# Mutating a nanobody against a Dactylosporangium sulfate transporter

A serine follows four consecutive leucines, a small polar residue at the end of a greasy stretch. It sits in a helix of the target, a sulfate transporter from Dactylosporangium, possibly represented here by a single domain.

Target sequence: MISVDGELTVMNAAEQHERLLRALGDSPLEVGLAGVTELDTAGLQVLLLLSREAARRGVAVSFAGHSPAVLDVLELVGLSPSLEVDS

Starting nanobody: DVQLVESGGGLVQAGGSLGLSCAASGTISRIIRMGWYRQAPGKQREMVATSIRDRRINYADSAKGRFTISRDNAKNTVYLQMNSLKPEDTAVYYCNYLLQISELSQEEYWGQGTQVTVSS

Computed backbone of the complex, before any changes:
């Protein structure tokens, strides 16, 4: 499991995206979100892009331990941990 | 809920052929990957063949040139045609689907397995 702690925002989105992509290998990857204290649109895109790249590679990725900050943003944009993919 | 059912296993002589199928039933969301894996006694489960969104097909080195993966999207079914079978192909063969459940949720499903035995 790889964890994201603190902010996941425009301030560090590129760095976190690269970090998570490097962790994405041939085995299932679990991403822990319990420590995320702030999430903006750029941070959400990091999670979505990782999920899409994993699907493109045919590798499982899962997100667990959603913090209140993450849940608030997902609800605001109409996404939840169990919502369907795509617009 | 999703269920995978393998069929087509059995006993075959070396040099023979066998076709496996795996049908998915239940609430089938977007399929990311369909694949066949096998596990021989005392060995780790290994990939045999995978089909990723109908665009990429991967084969294990031991299967190349002898095995062919195909799919019928209308029936949510994946197939494995095994030709020129060898005793070392003896294993339990499992199908595996990776499904996109939601934007941030993917799940793997495994069949119960079907025995393939190749006699010398």
């Amino acid at each position: 499991m790889i964890s994201v702690d603190g902010e996941l925002t425009v301030m560090n989105a590129a760095e976190q995206h690269e970090r998570l992509l490097r962790a994405l290998g041939d085995s299932p990857l679990e991403v822990g979100l319990a420590g995320v204290t702030e999430l903006d649109t750029a941070g959400l895109q990091v999670l979505l892009l990782l999920s899409r790249e994993a699907a493109r590679r045919g590798v499982a990725v899962s997100f667990a331990g959603h913090s209140p900050a993450v849940l608030d943003v997902l609800e605001l944009v109409g996404l939840s941990p169990s919502l369907e993919v795509d617009s | 809920d999703v269920q995978l059912v393998e069929s087509g296993g059995g006993l075959v002589q070396a040099g023979g052929s066998l076709g496996l199928s795996c049908a998915a039933s239940g609430t089938i969301s977007r399929i990311i990957r369909m694949g066949w894996y096998r596990q021989a006694p005392g060995k780790q489960r290994e990939m045999v063949a995978t089909s990723i969104r109908d665009r990429r097909i991967n084969y294990a080195d031991s299967a190349k040139g002898r095995f062919t993966i195909s799919r019928d999207n209308a029936k949510n079914t994946v197939y494995l045609q095994m030709n020129s079978l060898k005793p070392e192909d003896t294993a339990v063969y499992y199908c595996n689907y990776l499904l996109q459940i939601s934007e941030l949720s993917q799940e793997e499903y495994w069949g119960q397995g079907t025995q393939v035995t190749v006699s010398s």

All structures and effects on binding come from a computer model, and none is measured. Residues are numbered sequentially along each chain, without an antibody numbering scheme. Each variant is compared with the reference, the best design so far.

## 1. L98R

The starting nanobody has no reliable pose, so its CDR3 residue L98 has no assignable contacts. What does arginine do here?

Result: Predicted affinity decreases. The pose remains uncertain, so contacts cannot explain why.

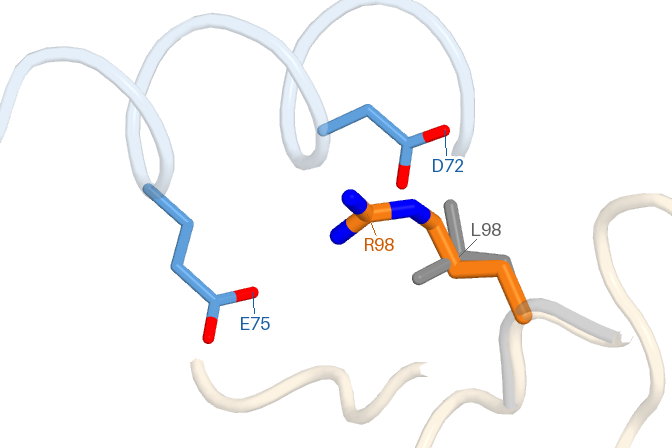
L98R near target D72 and E75, with the old binder overlaid on the new pose (old side chain gray, new orange, target residues blue). Here and below, any dashes link polar atoms that lie close in one sampled model; the text counts only contacts that most of the models share.

## 2. R53N

R53, in CDR2, likewise has no defined partner. How does the smaller, neutral asparagine fare?

Result: The variant comes out ahead in the prediction and becomes the reference. A credible pose emerges, with N53 hydrogen-bonding to the backbone of target A55 and R56. A short amide probably suits this arginine-rich helix end better than another positive charge.

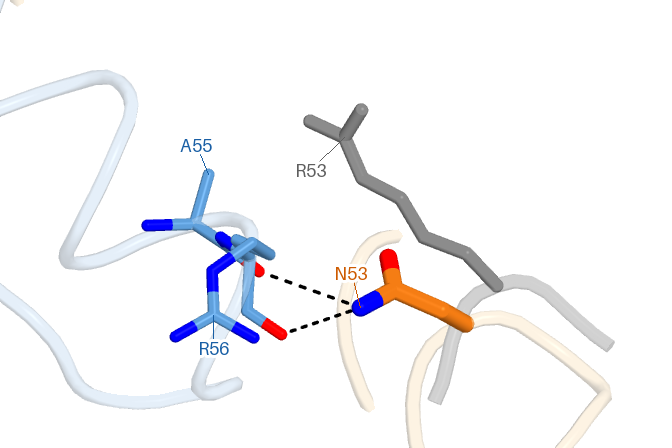
R53N beside target A55 and R56.

## 3. N53Q

N53 bonds to the backbone of target A55 and R56. What if glutamine lengthens it by a carbon?

Result: Predicted affinity is about unchanged, and N53 stays. Q53 bonds only to A55, and binder Q100 loses its hydrogen bond to target S51, apparently at little cost.

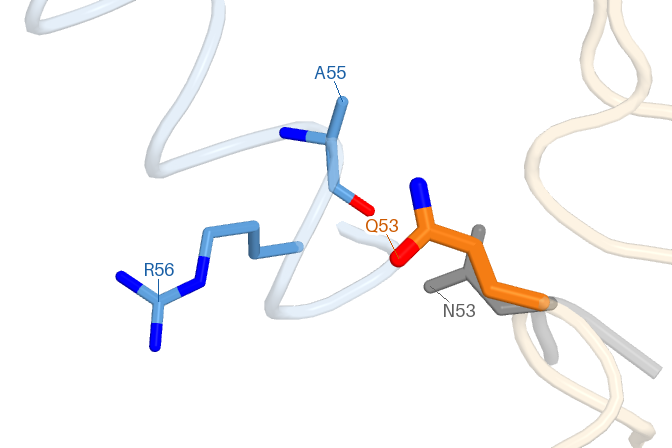
N53Q with target A55 and R56.

## 4. Q106H

In CDR3, Q106 hydrogen-bonds to target S51 and to the backbone of S51 and V61. What follows from substituting histidine?

Result: Predicted affinity increases greatly, and H106 is carried forward. It keeps those bonds, adds one to the target's V59 backbone, pairs backbone to backbone with V61, and rests against S51, A54, A55, A60 and V61. The ring plausibly combines hydrogen bonding with a snug fit among small residues. Elsewhere, binder I52 meets target R57, binder Q100 loses its bond to S51, and the like-charged R56 residues of both chains draw close.

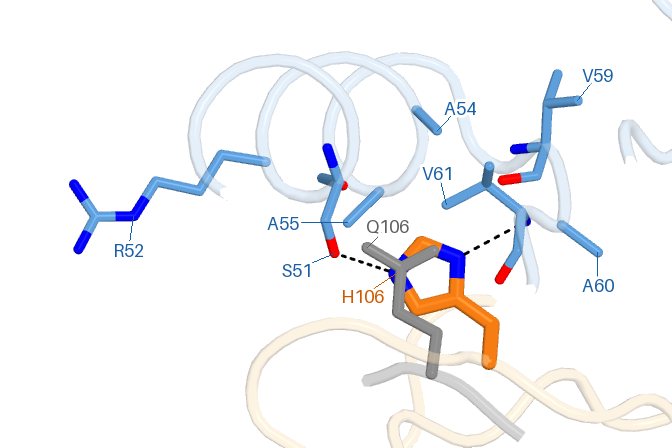
Q106H among target S51, A54, A55, V59, A60 and V61.

## 5. L98F

Binder L98 now lies against target V59 and A60. How does the larger, aromatic phenylalanine compare?

Result: The variant is expected to be a much weaker binder. It has no dependable pose, perhaps because the ring is too bulky here.

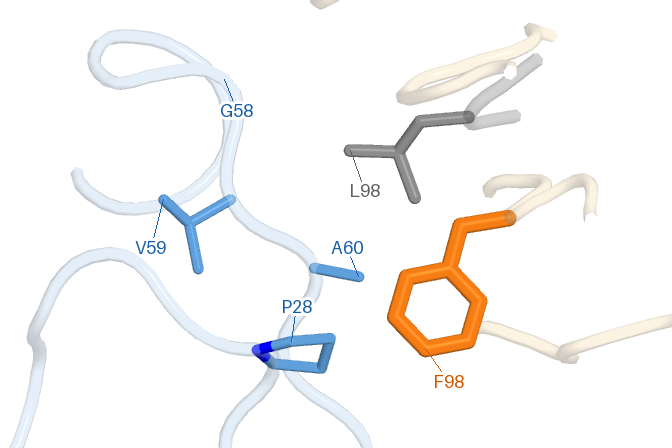
L98F near target P28, G58, V59 and A60.

## 6. R33M

R33, in CDR1, hydrogen-bonds to the backbone of target G58. What happens with methionine, long but uncharged?

Result: Predicted affinity decreases sharply, and the pose becomes uncertain. Methionine's side chain cannot donate that hydrogen bond, a likely cause.

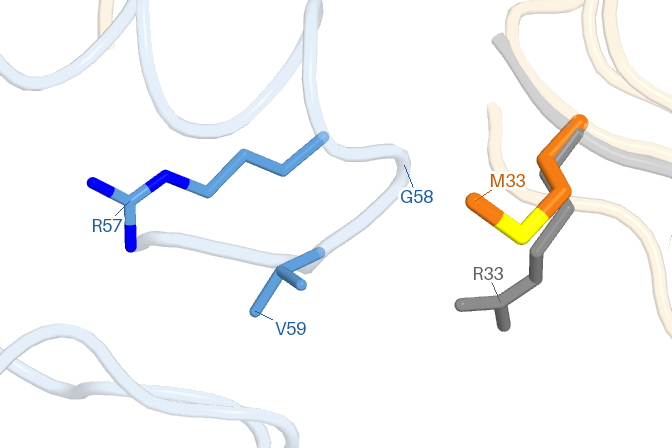
R33M overlaid on the reference pose, near target R57, G58 and V59.

## 7. L98Q

What if binder L98, touching target V59 and A60, becomes the polar glutamine?

Result: This variant comes out far behind in the prediction, without a settled pose. An amide is presumably a poor partner for these nonpolar residues.

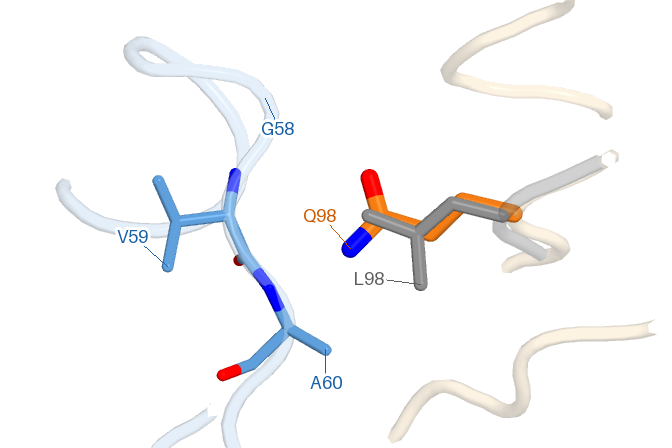
L98Q on the reference pose, beside target G58, V59 and A60.

## 8. L104T

L104, in CDR3, nestles against target L47, L48, F63 and L83, while its backbone bonds to S51. What does threonine change?

Result: The mutation is expected to reduce affinity greatly, and the nanobody cannot be placed reliably. Threonine is probably too short and polar for this hydrophobic pocket.

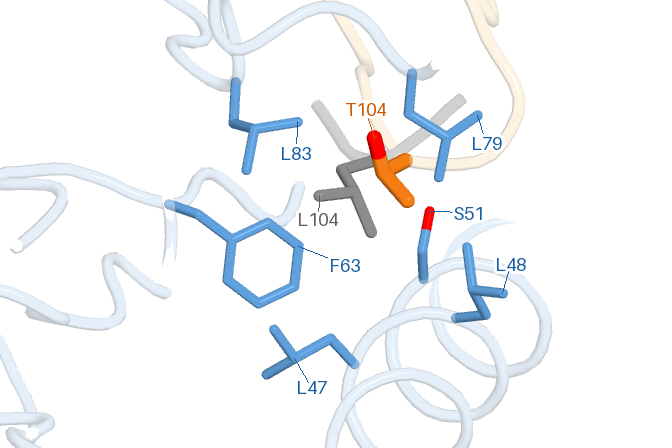
L104T with target L47, L48, S51, F63 and L83.

## 9. S105R

S105, also in CDR3, hydrogen-bonds to the backbone of target F63. How does a long, positive arginine fare?

Result: The variant is expected to be a much stronger binder and becomes the reference. R105 trades that bond for a salt bridge with target D86, the likely source of the gain. Binder I32 also gains contact with target G58, while binder H106 loses its backbone pairing with V61.

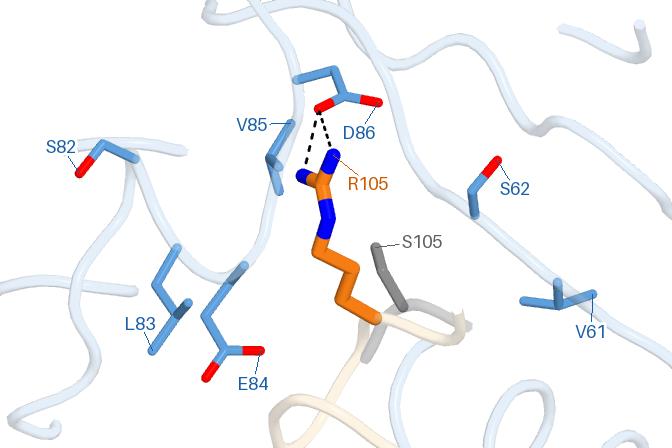
S105R near target V61, S62, E84 and D86.

## 10. L98K

Binder L98 still contacts target V59 and A60. What is the effect of lysine?

Result: Predicted affinity decreases steeply, and no trustworthy pose remains. Placing a charge against this nonpolar patch is probably costly.

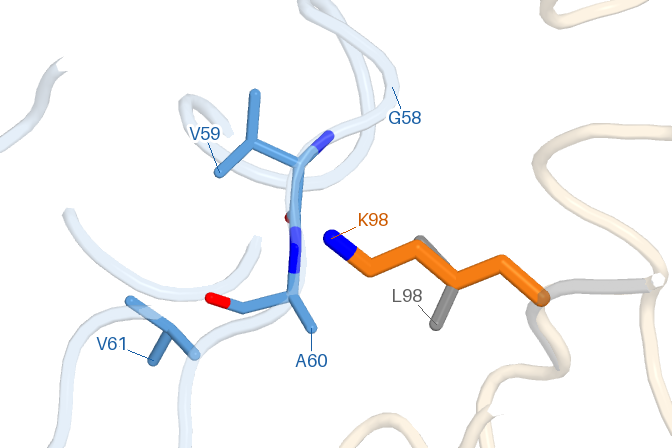
L98K on the reference pose, with target G58, V59, A60 and V61.

## 11. E107K

E107, in CDR3, makes no lasting target contact. What does reversing its charge do?

Result: The variant comes out roughly level in the prediction, so E107 stays. K107 also lacks a steady partner, which may explain the tolerance. Binder H106 gains bonds to the backbone of target V59 and V61, while binder I32 and E103 lose contacts with target G58 and S51, respectively.

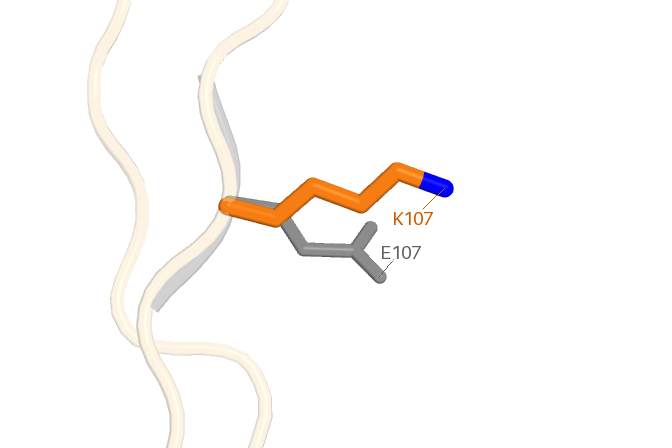
E107K, with no target residue near enough to draw.

## 12. R105F

Binder R105 forms a salt bridge with target D86. What if phenylalanine takes its place?

Result: A much weaker binder is expected. F105 leans on target F63, H66 and P81, and binder L104 reaches target L74, but the salt bridge is gone. Binder S102 also loses its bond to target E84, and binder H106 its contact with A60. The new packing apparently cannot repay these losses.

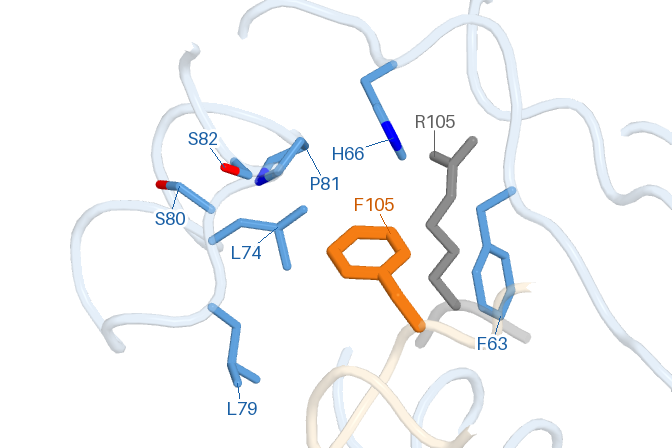
R105F among target F63, H66, L74 and P81.

## 13. R33Y

Binder R33 bonds to the backbone of target G58. How does tyrosine, with its ring and hydroxyl, compare?

Result: It comes out far behind in the prediction, with no clear pose. The rigid ring may be unable to put a donor where arginine does.

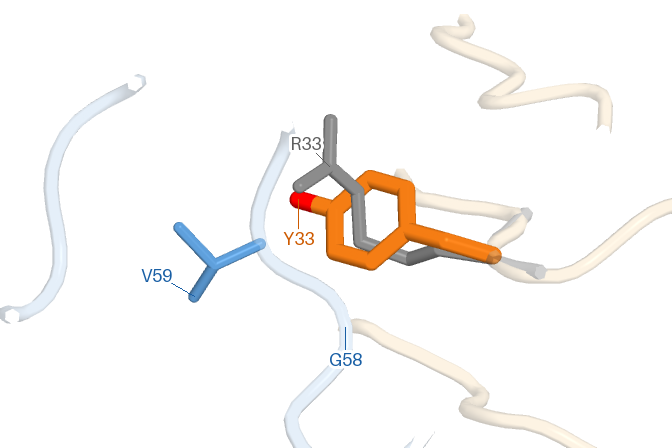
R33Y on the reference pose, near target G58 and V59.

## 14. L104R

Binder L104 now touches target L47, L48, F63 and E84, and its backbone bonds to E84. What does arginine do here?

Result: Predicted affinity decreases greatly, and the placement turns uncertain. Despite the acidic E84 nearby, the pocket seems too hydrophobic for a charge.

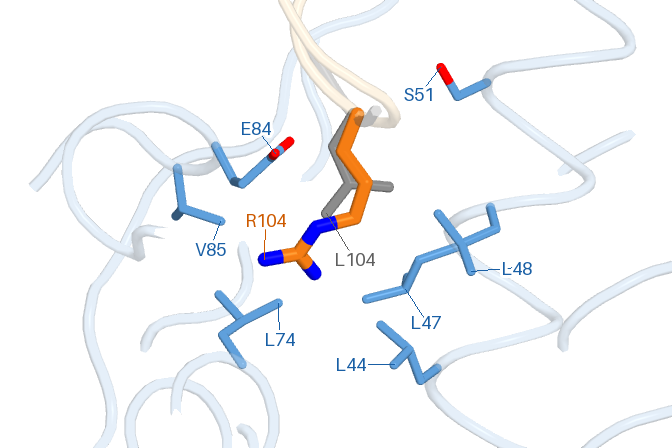
L104R on the reference pose, among target L44, L47, L48 and E84.

## 15. L104D

What if binder L104, against target L47, L48, F63 and E84, becomes the short, negative aspartate?

Result: The mutation is expected to reduce affinity severely, and no convincing pose appears. Aspartate likely gives up hydrophobic contact and may also repel E84.

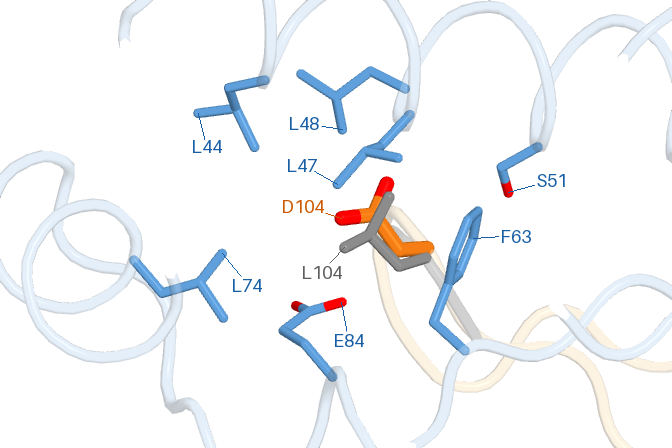
L104D on the reference pose, with target L47, L48, F63 and E84.

## 16. L104Y

How does tyrosine fare in place of binder L104, amid target L47, L48, F63 and E84?

Result: The prediction puts it far behind, although a pose survives. Y104 contacts target L48, F63, L74 and L79, hydrogen-bonds to H66, and bonds through its backbone to S51. Binder R56 gains a bond to the target's R57 backbone, but binder S102 and E103 lose theirs to target E84 and S51, respectively. The larger ring probably displaces the loop.

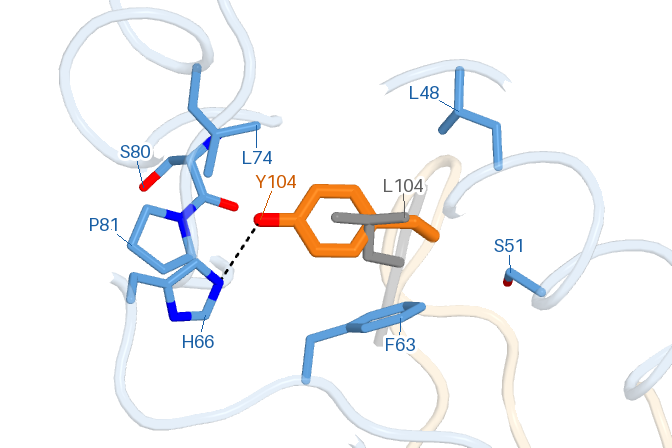
L104Y among target L48, S51, F63, H66 and L74.

## 17. R33L

What happens when binder R33, bonded to the backbone of target G58, becomes leucine?

Result: Predicted affinity decreases sharply, leaving the pose unresolved. As with methionine and tyrosine, the loss of arginine's long, charged donor is a plausible reason.

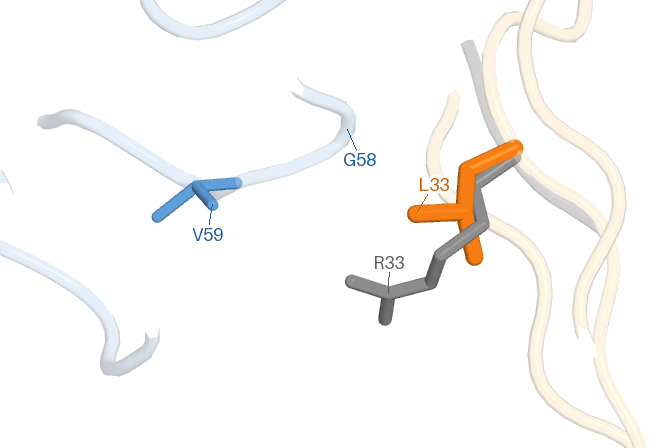
R33L on the reference pose, beside target G58 and V59.

## 18. L104F

Binder L104 contacts target L47, L48, F63 and E84. What about phenylalanine, a ring without tyrosine's hydroxyl?

Result: This variant is expected to bind much more weakly. F104 sits against target L44, L47, L48, F63 and L79. Again binder R56 gains a bond to the target's R57 backbone, and binder S102 loses its bond to E84. Shape seems to matter here alongside hydrophobicity.

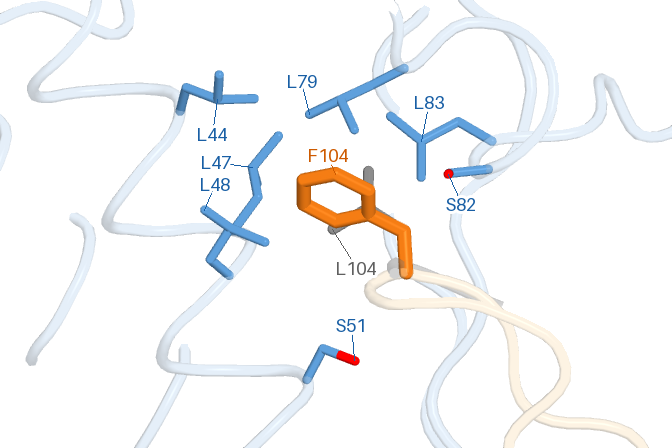
L104F with target L44, L47, L48 and L79.

## 19. R30I

R30, in CDR1, only grazes target A55. What is the effect of isoleucine?

Result: Predicted affinity decreases. I30 has no persistent target contact, and so small a change in contacts does not explain the drop.

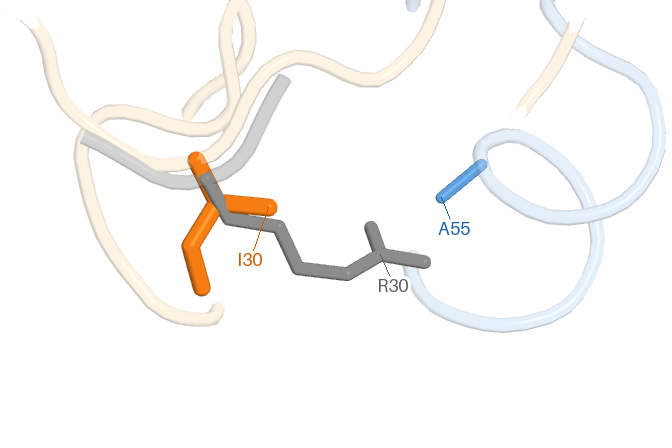
R30I near target A55.

## The best design and what the target wants

The best design carries R53N, Q106H and S105R. It comes out far ahead of the start in the prediction, with a confidently modelled interface.

Final sequence: DVQLVESGGGLVQAGGSLGLSCAASGTISRIIRMGWYRQAPGKQREMVATSINDRRINYADSAKGRFTISRDNAKNTVYLQMNSLKPEDTAVYYCNYLLQISELRHEEYWGQGTQVTVSS

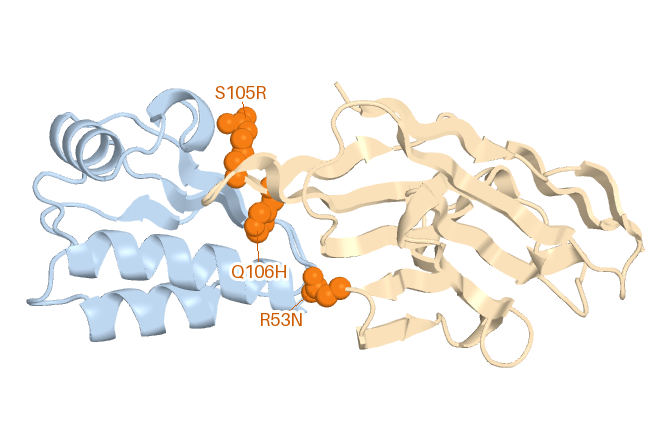
The final complex, with the target pale blue, the binder pale orange and the side chains that differ from the start as orange spheres.

The predictions favor an interface carried largely by CDR3. They prefer leucine at 104, in the pocket of target L47, L48 and F63, and at 98, against target V59 and A60. They favor histidine at 106, packing and hydrogen-bonding around target S51 and V61, and arginine at 105, opposite target D86. Binder S102 bonds to target E84 and binder E103 forms a salt bridge with target R52, though neither is tested by mutation.

Outside CDR3, the predictions favor hydrogen-bond donors for the target backbone around the helix end: arginine at 33 for G58, and a neutral amide at 53 for A55. They also prefer arginine to isoleucine at 30, while 107 tolerates a charge reversal.

The changes they disfavor most are polar, charged or aromatic side chains at 98 and 104, and the uncharged replacements tried for binder R33 and R105.